The target was a metallopeptidase family protein from Tissierellia.

Target sequence: MRNFPDIDRVQEMLDEIAMGLPKEFFDGLNNGIVLIEEEKFHPETMMNLSKLNIMGEYVREITGNSIRIYYGSFKRLYEGSPEAYIKLRLEDTLLHEFRHHLEHRAGVNDLILEDKRNMERYRERWER

Starting binder sequence: MKAKELVKKIRESLSELAQLADSISGSDWEVKDKEVPIEDFDFFPDGSKIEILILSLFIEVSDNEDDEEKLEEIAKKVEKYKKKLKKYLKKQ

Backbone model:
Amino acid sequence: MRNFPDIDRVQEMLDEIAMGLPKEFFDGLNNGIVLIEEEKFHPETMMNLSKLNIMGEYVREITGNSIRIYYGSFKRLYEGSPEAYIKLRLEDTLLHEFRHHLEHRAGVNDLILEDKRNMERYRERWER
Amino acid sequence: MKAKELVKKIRESLSELAQLADSISGSDWEVKDKEVPIEDFDFFPDGSKIEILILSLFIEVSDNEDDEEKLEEIAKKVEKYKKKLKKYLKKQ
Repeated sequence: MRNFPDIDRVQEMLDEIAMGLPKEFFDGLNNGIVLIEEEKFHPETMMNLSKLNIMGEYVREITGNSIRIYYGSFKRLYEGSPEAYIKLRLEDTLLHEFRHHLEHRAGVNDLILEDKRNMERYRERWER
Repeated sequence: MKAKELVKKIRESLSELAQLADSISGSDWEVKDKEVPIEDFDFFPDGSKIEILILSLFIEVSDNEDDEEKLEEIAKKVEKYKKKLKKYLKKQ
């Protein structure tokens, strides 16, 4: 007997969690939240001693920004856990990755604002 | 039952705060009307962006979902931030 929700059920949990977040958090997350069936391990732990799972990651690519959640990693770590507990751990992971997204977005906005301030200061000086 | 109700109420309040913050986000703030530095809000720790503060509060709720005392502290912070932000918006 499998004692872990299937990937469709985990997708439902992620959707429920995402619906509880302010919609403004998703601005600039153009590739959204992606549930990946495979597990992922830290590269440094692939050398036979102990494998530390990667549960999620914030990915910036030329094609867009996304949050990846690794179903296989959750299944490995939380098999046998109640669904309520699994959902809490999914939420913890998702919110952590959203922090990376918001920090990246804040850094981009700061650069845009600085460029606008510099142009305004330049214009004021030039017009006199 | 209390903790679950508090979590729900706090998340609703945080969503309202996010809507208020969207109307004064850093880029909108300086582009729309007048430059109003976030530092003028002494309720924002260390010049943190409002949206990052809101997410940090979502994380605190998630981390303390069974702790009624901590949840009540978070609820008070959220209401304090909402009041200050609404007051700021009236000045504009």

All structures and binding effects described here were computed, and would need confirmation by experiment.

## Candidate 1: R11I+A18E+E35Q

The R11I+A18E+E35Q variant showed reduced predicted binding, and the starting design remained the incumbent. In the binder's first helix, R11 had formed a salt bridge with target E91 and A18 had rested against target P22, while loop residue E35 had no stable contact. The variant could not be placed reliably. Losing the bridge or bringing an acid near target E24 may have contributed.

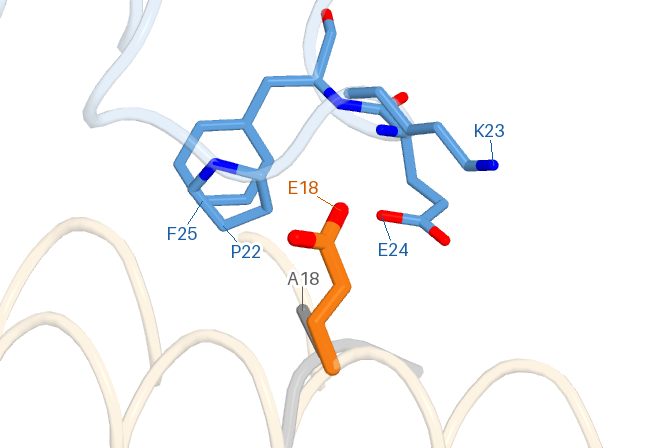
A18E overlaid on the earlier pose near target P22, K23, E24 and F25, with the old side chain gray, the new one orange and target residues blue. Each close-up shows one of several predicted models, with close polar atoms joined by dashes; the discussion ignores those that don't recur across predictions.

## Candidate 2: S15L+E35L+L55H

Predicted binding, given S15L+E35L+L55H, dropped, and no dependable pose emerged. Binder S15 had only grazed target G20 and P22, but L55, in the third helix, had sat among target F25, L95, F98, R99 and L102. A polar histidine probably suited this largely hydrophobic patch poorly, although its effect was not isolated.

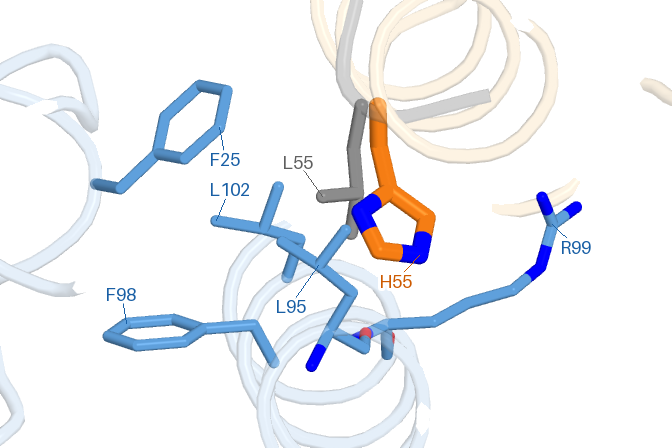
L55H overlaid on the earlier pose, with target F25, L95, F98, R99 and L102.

## Candidate 3: A18R+E51R+D63P

With A18R+E51R+D63P applied, binding was predicted to be reduced. Binder E51 had lightly touched target F25, L102 and R105, and binder D63 had lain near the like-charged target D92. The variant's position was uncertain. Any relief of that repulsion may have been outweighed by a proline in the third helix, an arginine facing target R105, or added bulk beside target P22.

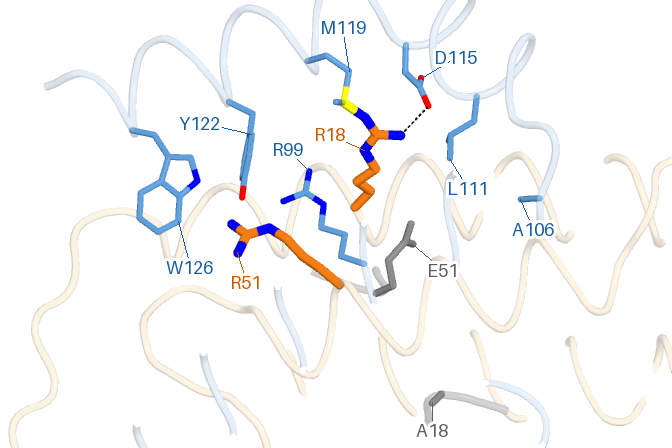
E51R and A18R, shown with target R99, A106, L111, D115, M119, Y122 and W126.

## Candidate 4: E51D+I52V

The E51D+I52V variant showed weaker computed binding and had no reliable placement. Both substitutions shortened side chains in the binder's third helix, where I52 had lain against target L102 and E103. Although chemically conservative, they may have reduced both the reach of these residues and the stability of the helix.

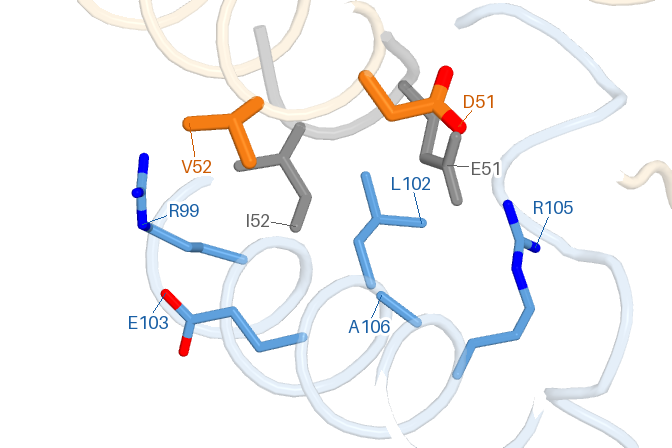
E51D and I52V overlaid on the earlier pose, with target R99, L102, E103, R105 and A106.

## Candidate 5: E30G+I52G

Modelled binding, given E30G+I52G, fell, leaving the starting design in place. The substitutions removed the acid in the binder's second helix that had paired with target R117, along with the side chain covering target L102 and E103. Glycine also tends to loosen helices, which might help explain why no trustworthy pose was found.

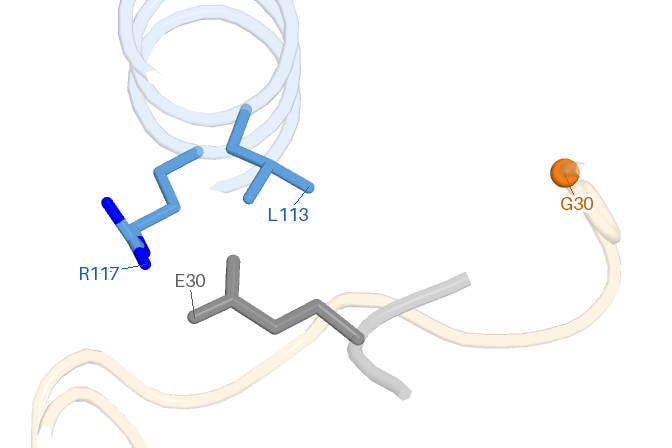
E30G overlaid on the earlier pose, with target L113 and R117.

## Candidate 6: W29E+L55V

With W29E+L55V applied, predicted binding was greatly enhanced, and this candidate became the incumbent. Binder position 29 made no stable contact before or after. V55 kept the leucine's contacts with target F25, R99 and L102 but gave up L95 and F98. The pose shifted, bringing binder F58 onto target L95 and binder I59 onto target H96 and R99. The smaller valine plausibly let the helix seat better, though a contribution from W29E could not be excluded.

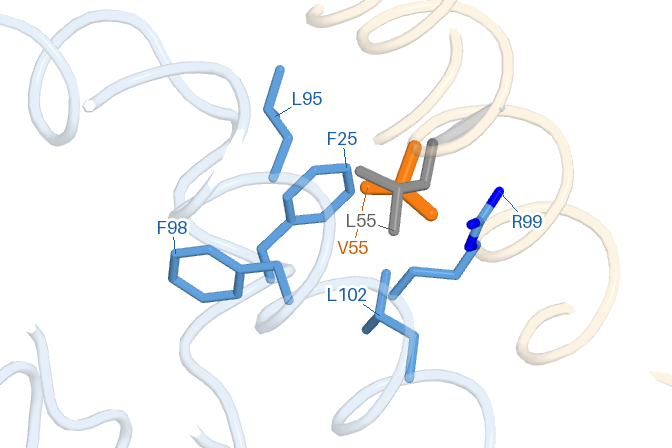
L55V with target F25, L95, F98, R99 and L102.

## Candidate 7: S15H+S48I

The S15H+S48I variant showed sharply reduced predicted binding. Binder S15 had brushed target G20 and P22, while S48, at the start of the third helix, had contacted target A106 and hydrogen-bonded to target N109. Isoleucine could not preserve that side-chain bond, but without a credible pose the cause of the decline remained unclear.

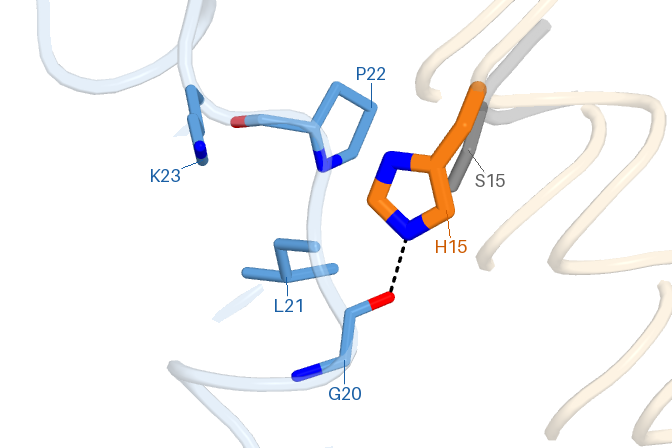
S15H with target G20, L21, P22 and K23.

## Candidate 8: S48Y+V55Q

Expected binding, given S48Y+V55Q, dropped steeply, and the binder could not be positioned with confidence. Tyrosine replaced the small serine beside target A106 and N109, and glutamine replaced the valine against target F25, R99 and L102. Burying a longer, polar side chain at binder position 55 was a likely cost.

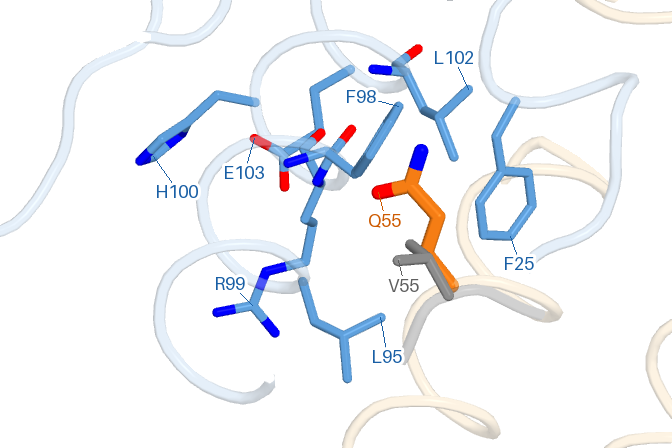
V55Q overlaid on the earlier pose, with target F25, L95, F98, R99, H100, L102 and E103.

## Candidate 9: A18R+V55F

With A18R+V55F applied, modelled binding was much reduced, again without a settled pose. Both substitutions enlarged small binder residues, one against target P22 and the other against target F25, R99 and L102. Phenylalanine kept position 55 hydrophobic, so size may have mattered there as well as polarity, although A18R could also have been responsible.

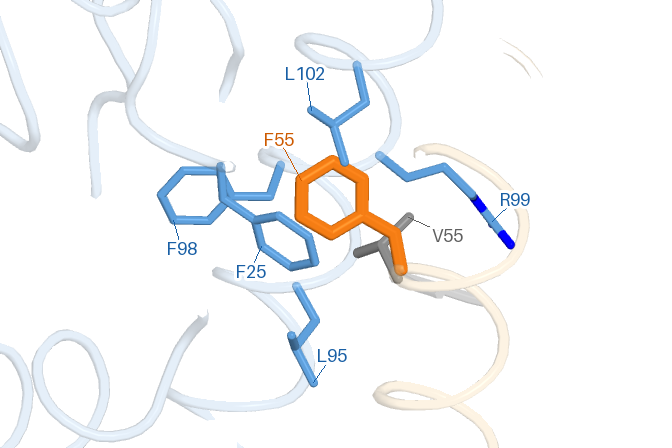
V55F overlaid on the earlier pose, with target F25, L95, F98, R99 and L102.

## Candidate 10: S48I+E51L

The S48I+E51L variant showed greatly improved predicted binding and became the incumbent. Binder I48 exchanged the hydrogen bond to target N109 for packing against R105, A106 and N109. Binder E51, which in the preceding incumbent formed a salt bridge with target R105, gave way to a leucine touching target E24, F25 and L102. Binder V55 also reached target L95. Broader nonpolar contact apparently outweighed the polar interactions lost. Since S48I had also appeared in candidate 7, its effect seemed to depend on the accompanying substitution.

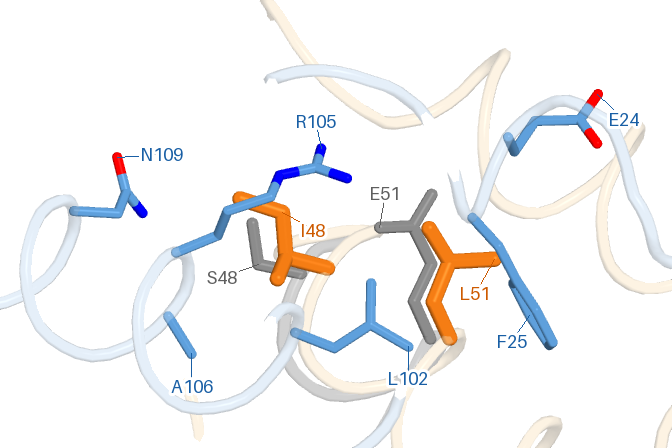
E51L and S48I with target E24, F25, L102, R105, A106 and N109.

## Candidate 11: K4E+S15H+S62V

Computed binding, given K4E+S15H+S62V, rose, and all three substitutions were carried forward. Binder position 4 remained without stable contact. Where S15 had skimmed target P22, H15 lay against L21 and P22 and hydrogen-bonded to the G20 backbone. Binder V62 replaced the serine's faint contacts with packing against target L88, E91 and D92. New hydrogen bonds also joined binder R11 to the target G20 backbone and binder S56 to target R99.

The larger residues seemed to fill loosely occupied sites, although neither could be credited alone. S15H and S48I, unfavorable together in candidate 7, now coexisted, which suggested that their value depended on the surrounding sequence.

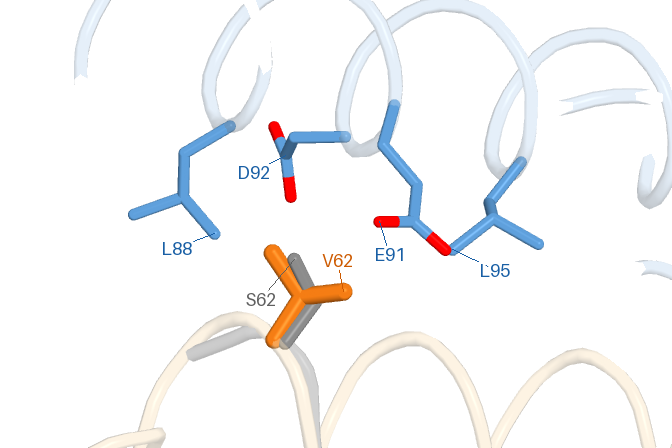
S62V with target L88, E91, D92 and L95.

## Candidate 12: I48M+E65Q

With I48M+E65Q applied, predicted binding was roughly maintained, and the incumbent was kept. Binder M48 retained target R105 and A106 while trading N109 for L102. In the binder loop, Q65 touched target L88 as E65 had. These sites appeared to tolerate another nonpolar side chain and the loss of a charge, respectively.

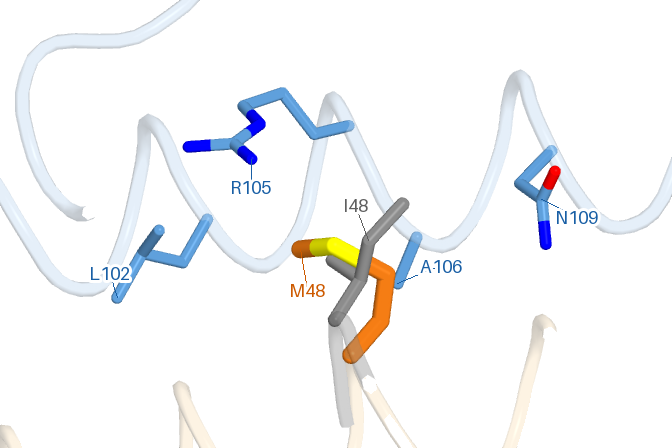
I48M with target L102, R105, A106 and N109.

## Candidate 13: Q19E+D63A

The Q19E+D63A variant showed essentially unchanged predicted binding and was not adopted. Binder position 19 remained in marginal contact with target E24. D63A removed an acid near target D92, but the alanine made no lasting contact. Either that repulsion was minor, or the new acid near target E24 offset its removal.

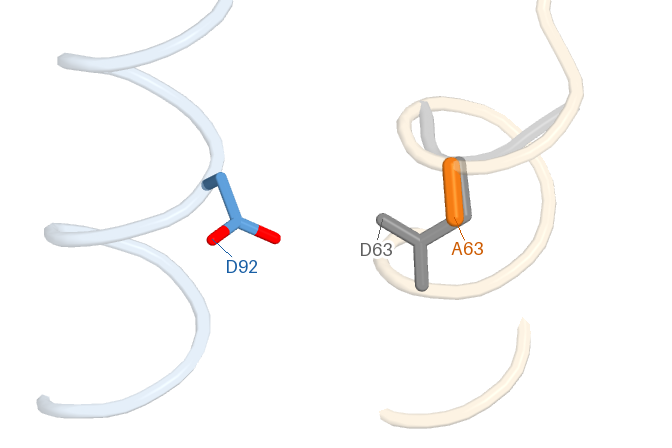
D63A with target D92.

## Candidate 14: R11K+I52Y+F58A

Modelled binding, given R11K+I52Y+F58A, fell markedly. Binder K11 kept the salt bridge with target E91 but lost the bond to the G20 backbone. Y52 left target L102, touching R99 and hydrogen-bonding to E103. Where binder F58 had spanned target L21, P22, F25 and L95, alanine reached only L95.

The pose shifted, and although binder I59 gained contact with target R99, binder K49 lost its salt bridge with target D110 and binder S56 its bond to R99. Removal of the aromatic ring at position 58 was a plausible, though unisolated, cause of the decline.

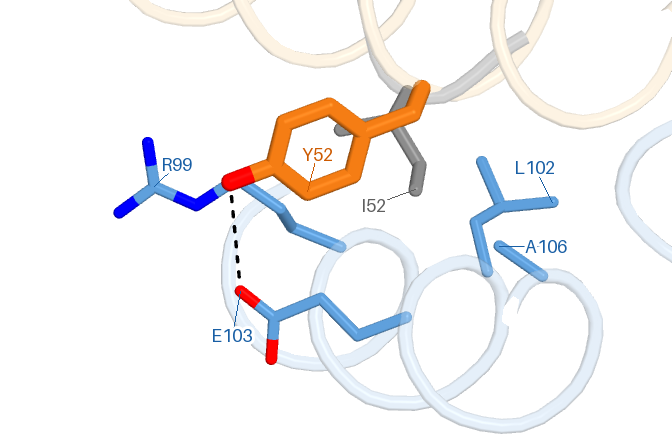
I52Y with target R99, L102, E103 and A106.

## Candidate 15: D33I+I48E+F58Y

With D33I+I48E+F58Y applied, expected binding stayed about level, so the incumbent stood. Binder position 33 had no stable contact in either form. E48 preserved the contacts with target R105, A106 and N109 and added a salt bridge with R105. Y58 covered the same target residues as phenylalanine, consistent with the ring being the important feature.

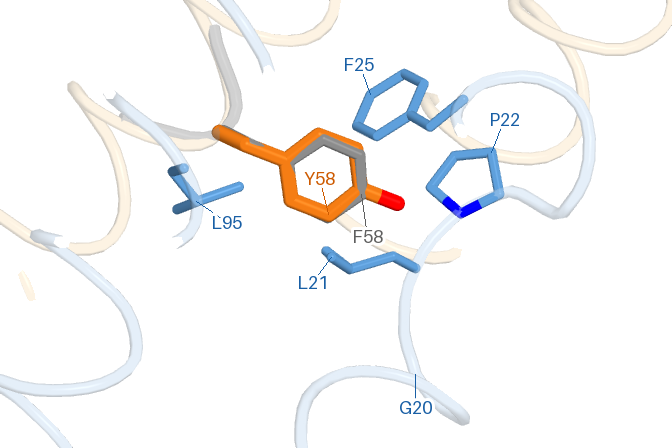
F58Y with target G20, L21, P22, F25 and L95.

## Candidate 16: K49N+V55Y

The K49N+V55Y variant showed much weaker predicted binding and could not be placed dependably. Binder K49 had contacted target A106 and paired with target D110, a salt bridge unavailable to asparagine. Tyrosine probably also crowded the space that binder V55 had occupied among target F25, L95, R99 and L102.

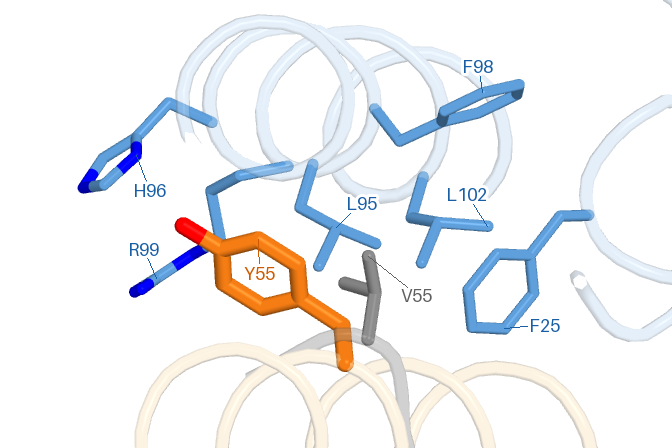
V55Y with target F25, L95, H96, F98, R99 and L102.

## Candidate 17: Q19K+I52K

Computed binding, given Q19K+I52K, dropped substantially. Binder K19 still only grazed target E24, and K52 touched target L102 and E103 as isoleucine had, with neither lysine forming a salt bridge. The pose moved and binder S56 lost its hydrogen bond to target R99. These changes explained the decline only partly, and an unpaired charge against target L102 may have added to it.

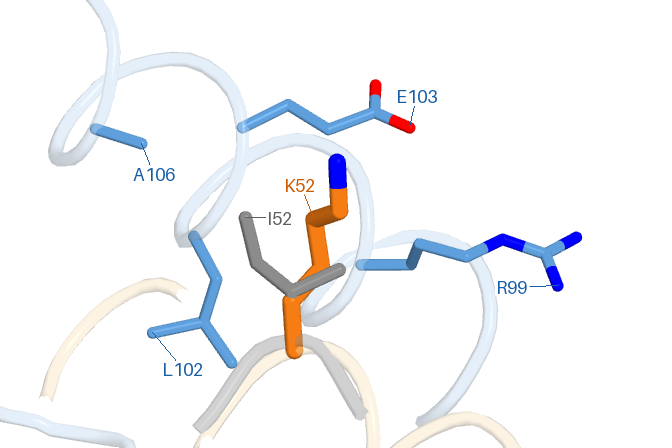
I52K with target R99, L102, E103 and A106.

## Candidate 18: V62P+E65D

With V62P+E65D applied, predicted binding was greatly reduced, and the pose became unreliable. Binder V62 had rested against target L88, E91 and D92, and binder E65 against L88. Proline may have distorted the end of the third helix, while the shorter aspartate may have fallen short of L88.

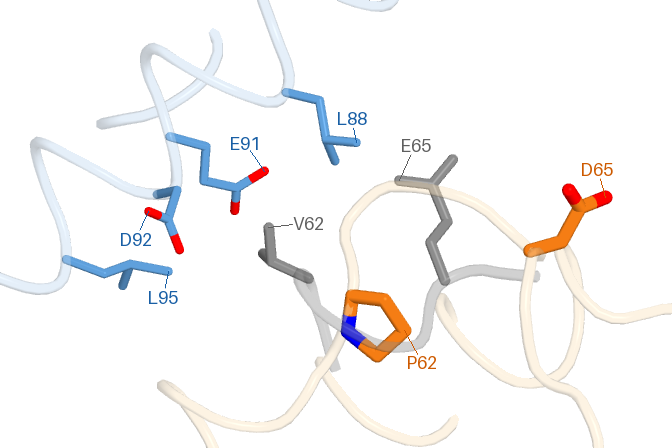
V62P and E65D overlaid on the earlier pose, with target L88, E91, D92 and L95.

## The final design and the target's preferences

The best design overall was candidate 11, carrying K4E+S15H+W29E+S48I+E51L+L55V+S62V. It had a confidently modelled interface and far stronger predicted binding than the starting design.

Final binder sequence: MKAEELVKKIRESLHELAQLADSISGSDEEVKDKEVPIEDFDFFPDGIKILILIVSLFIEVVDNEDDEEKLEEIAKKVEKYKKKLKKYLKKQ

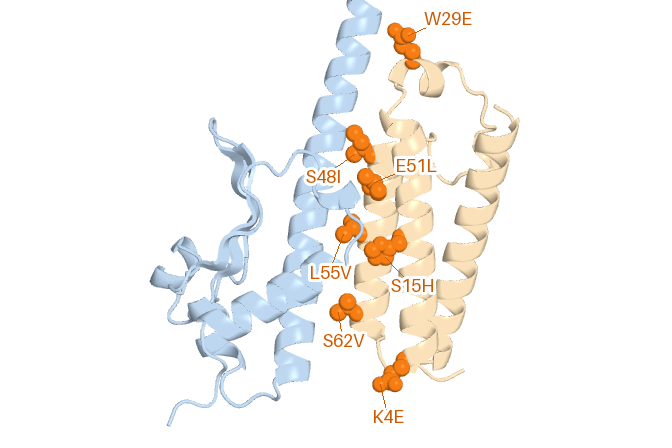
The final complex, with the target pale blue, the binder pale orange and side chains differing from the start as orange spheres.

The predictions favored a nonpolar face on the binder's third helix, laid across target F25, L95 and L102. At its center they favored a small valine at position 55 and an aromatic ring, phenylalanine or tyrosine, at 58. Leucine at 51, isoleucines at 52, 54 and 59, and valine at 62 extended this face, while position 48 accepted isoleucine, methionine or glutamate. Around it, the favored design paired binder R11 with target E91, K49 with target D110 and S56 with target R99, and set binder H15 and the small A18 against the target's G20–P22 segment.

Because substitutions were always tested in combination, individual preferences remained inferences. The predictions nevertheless argued against large or polar residues at binder position 55, replacing I52, removing the ring at 58, placing long charged residues at 18, and introducing proline or glycine into the contacting helices.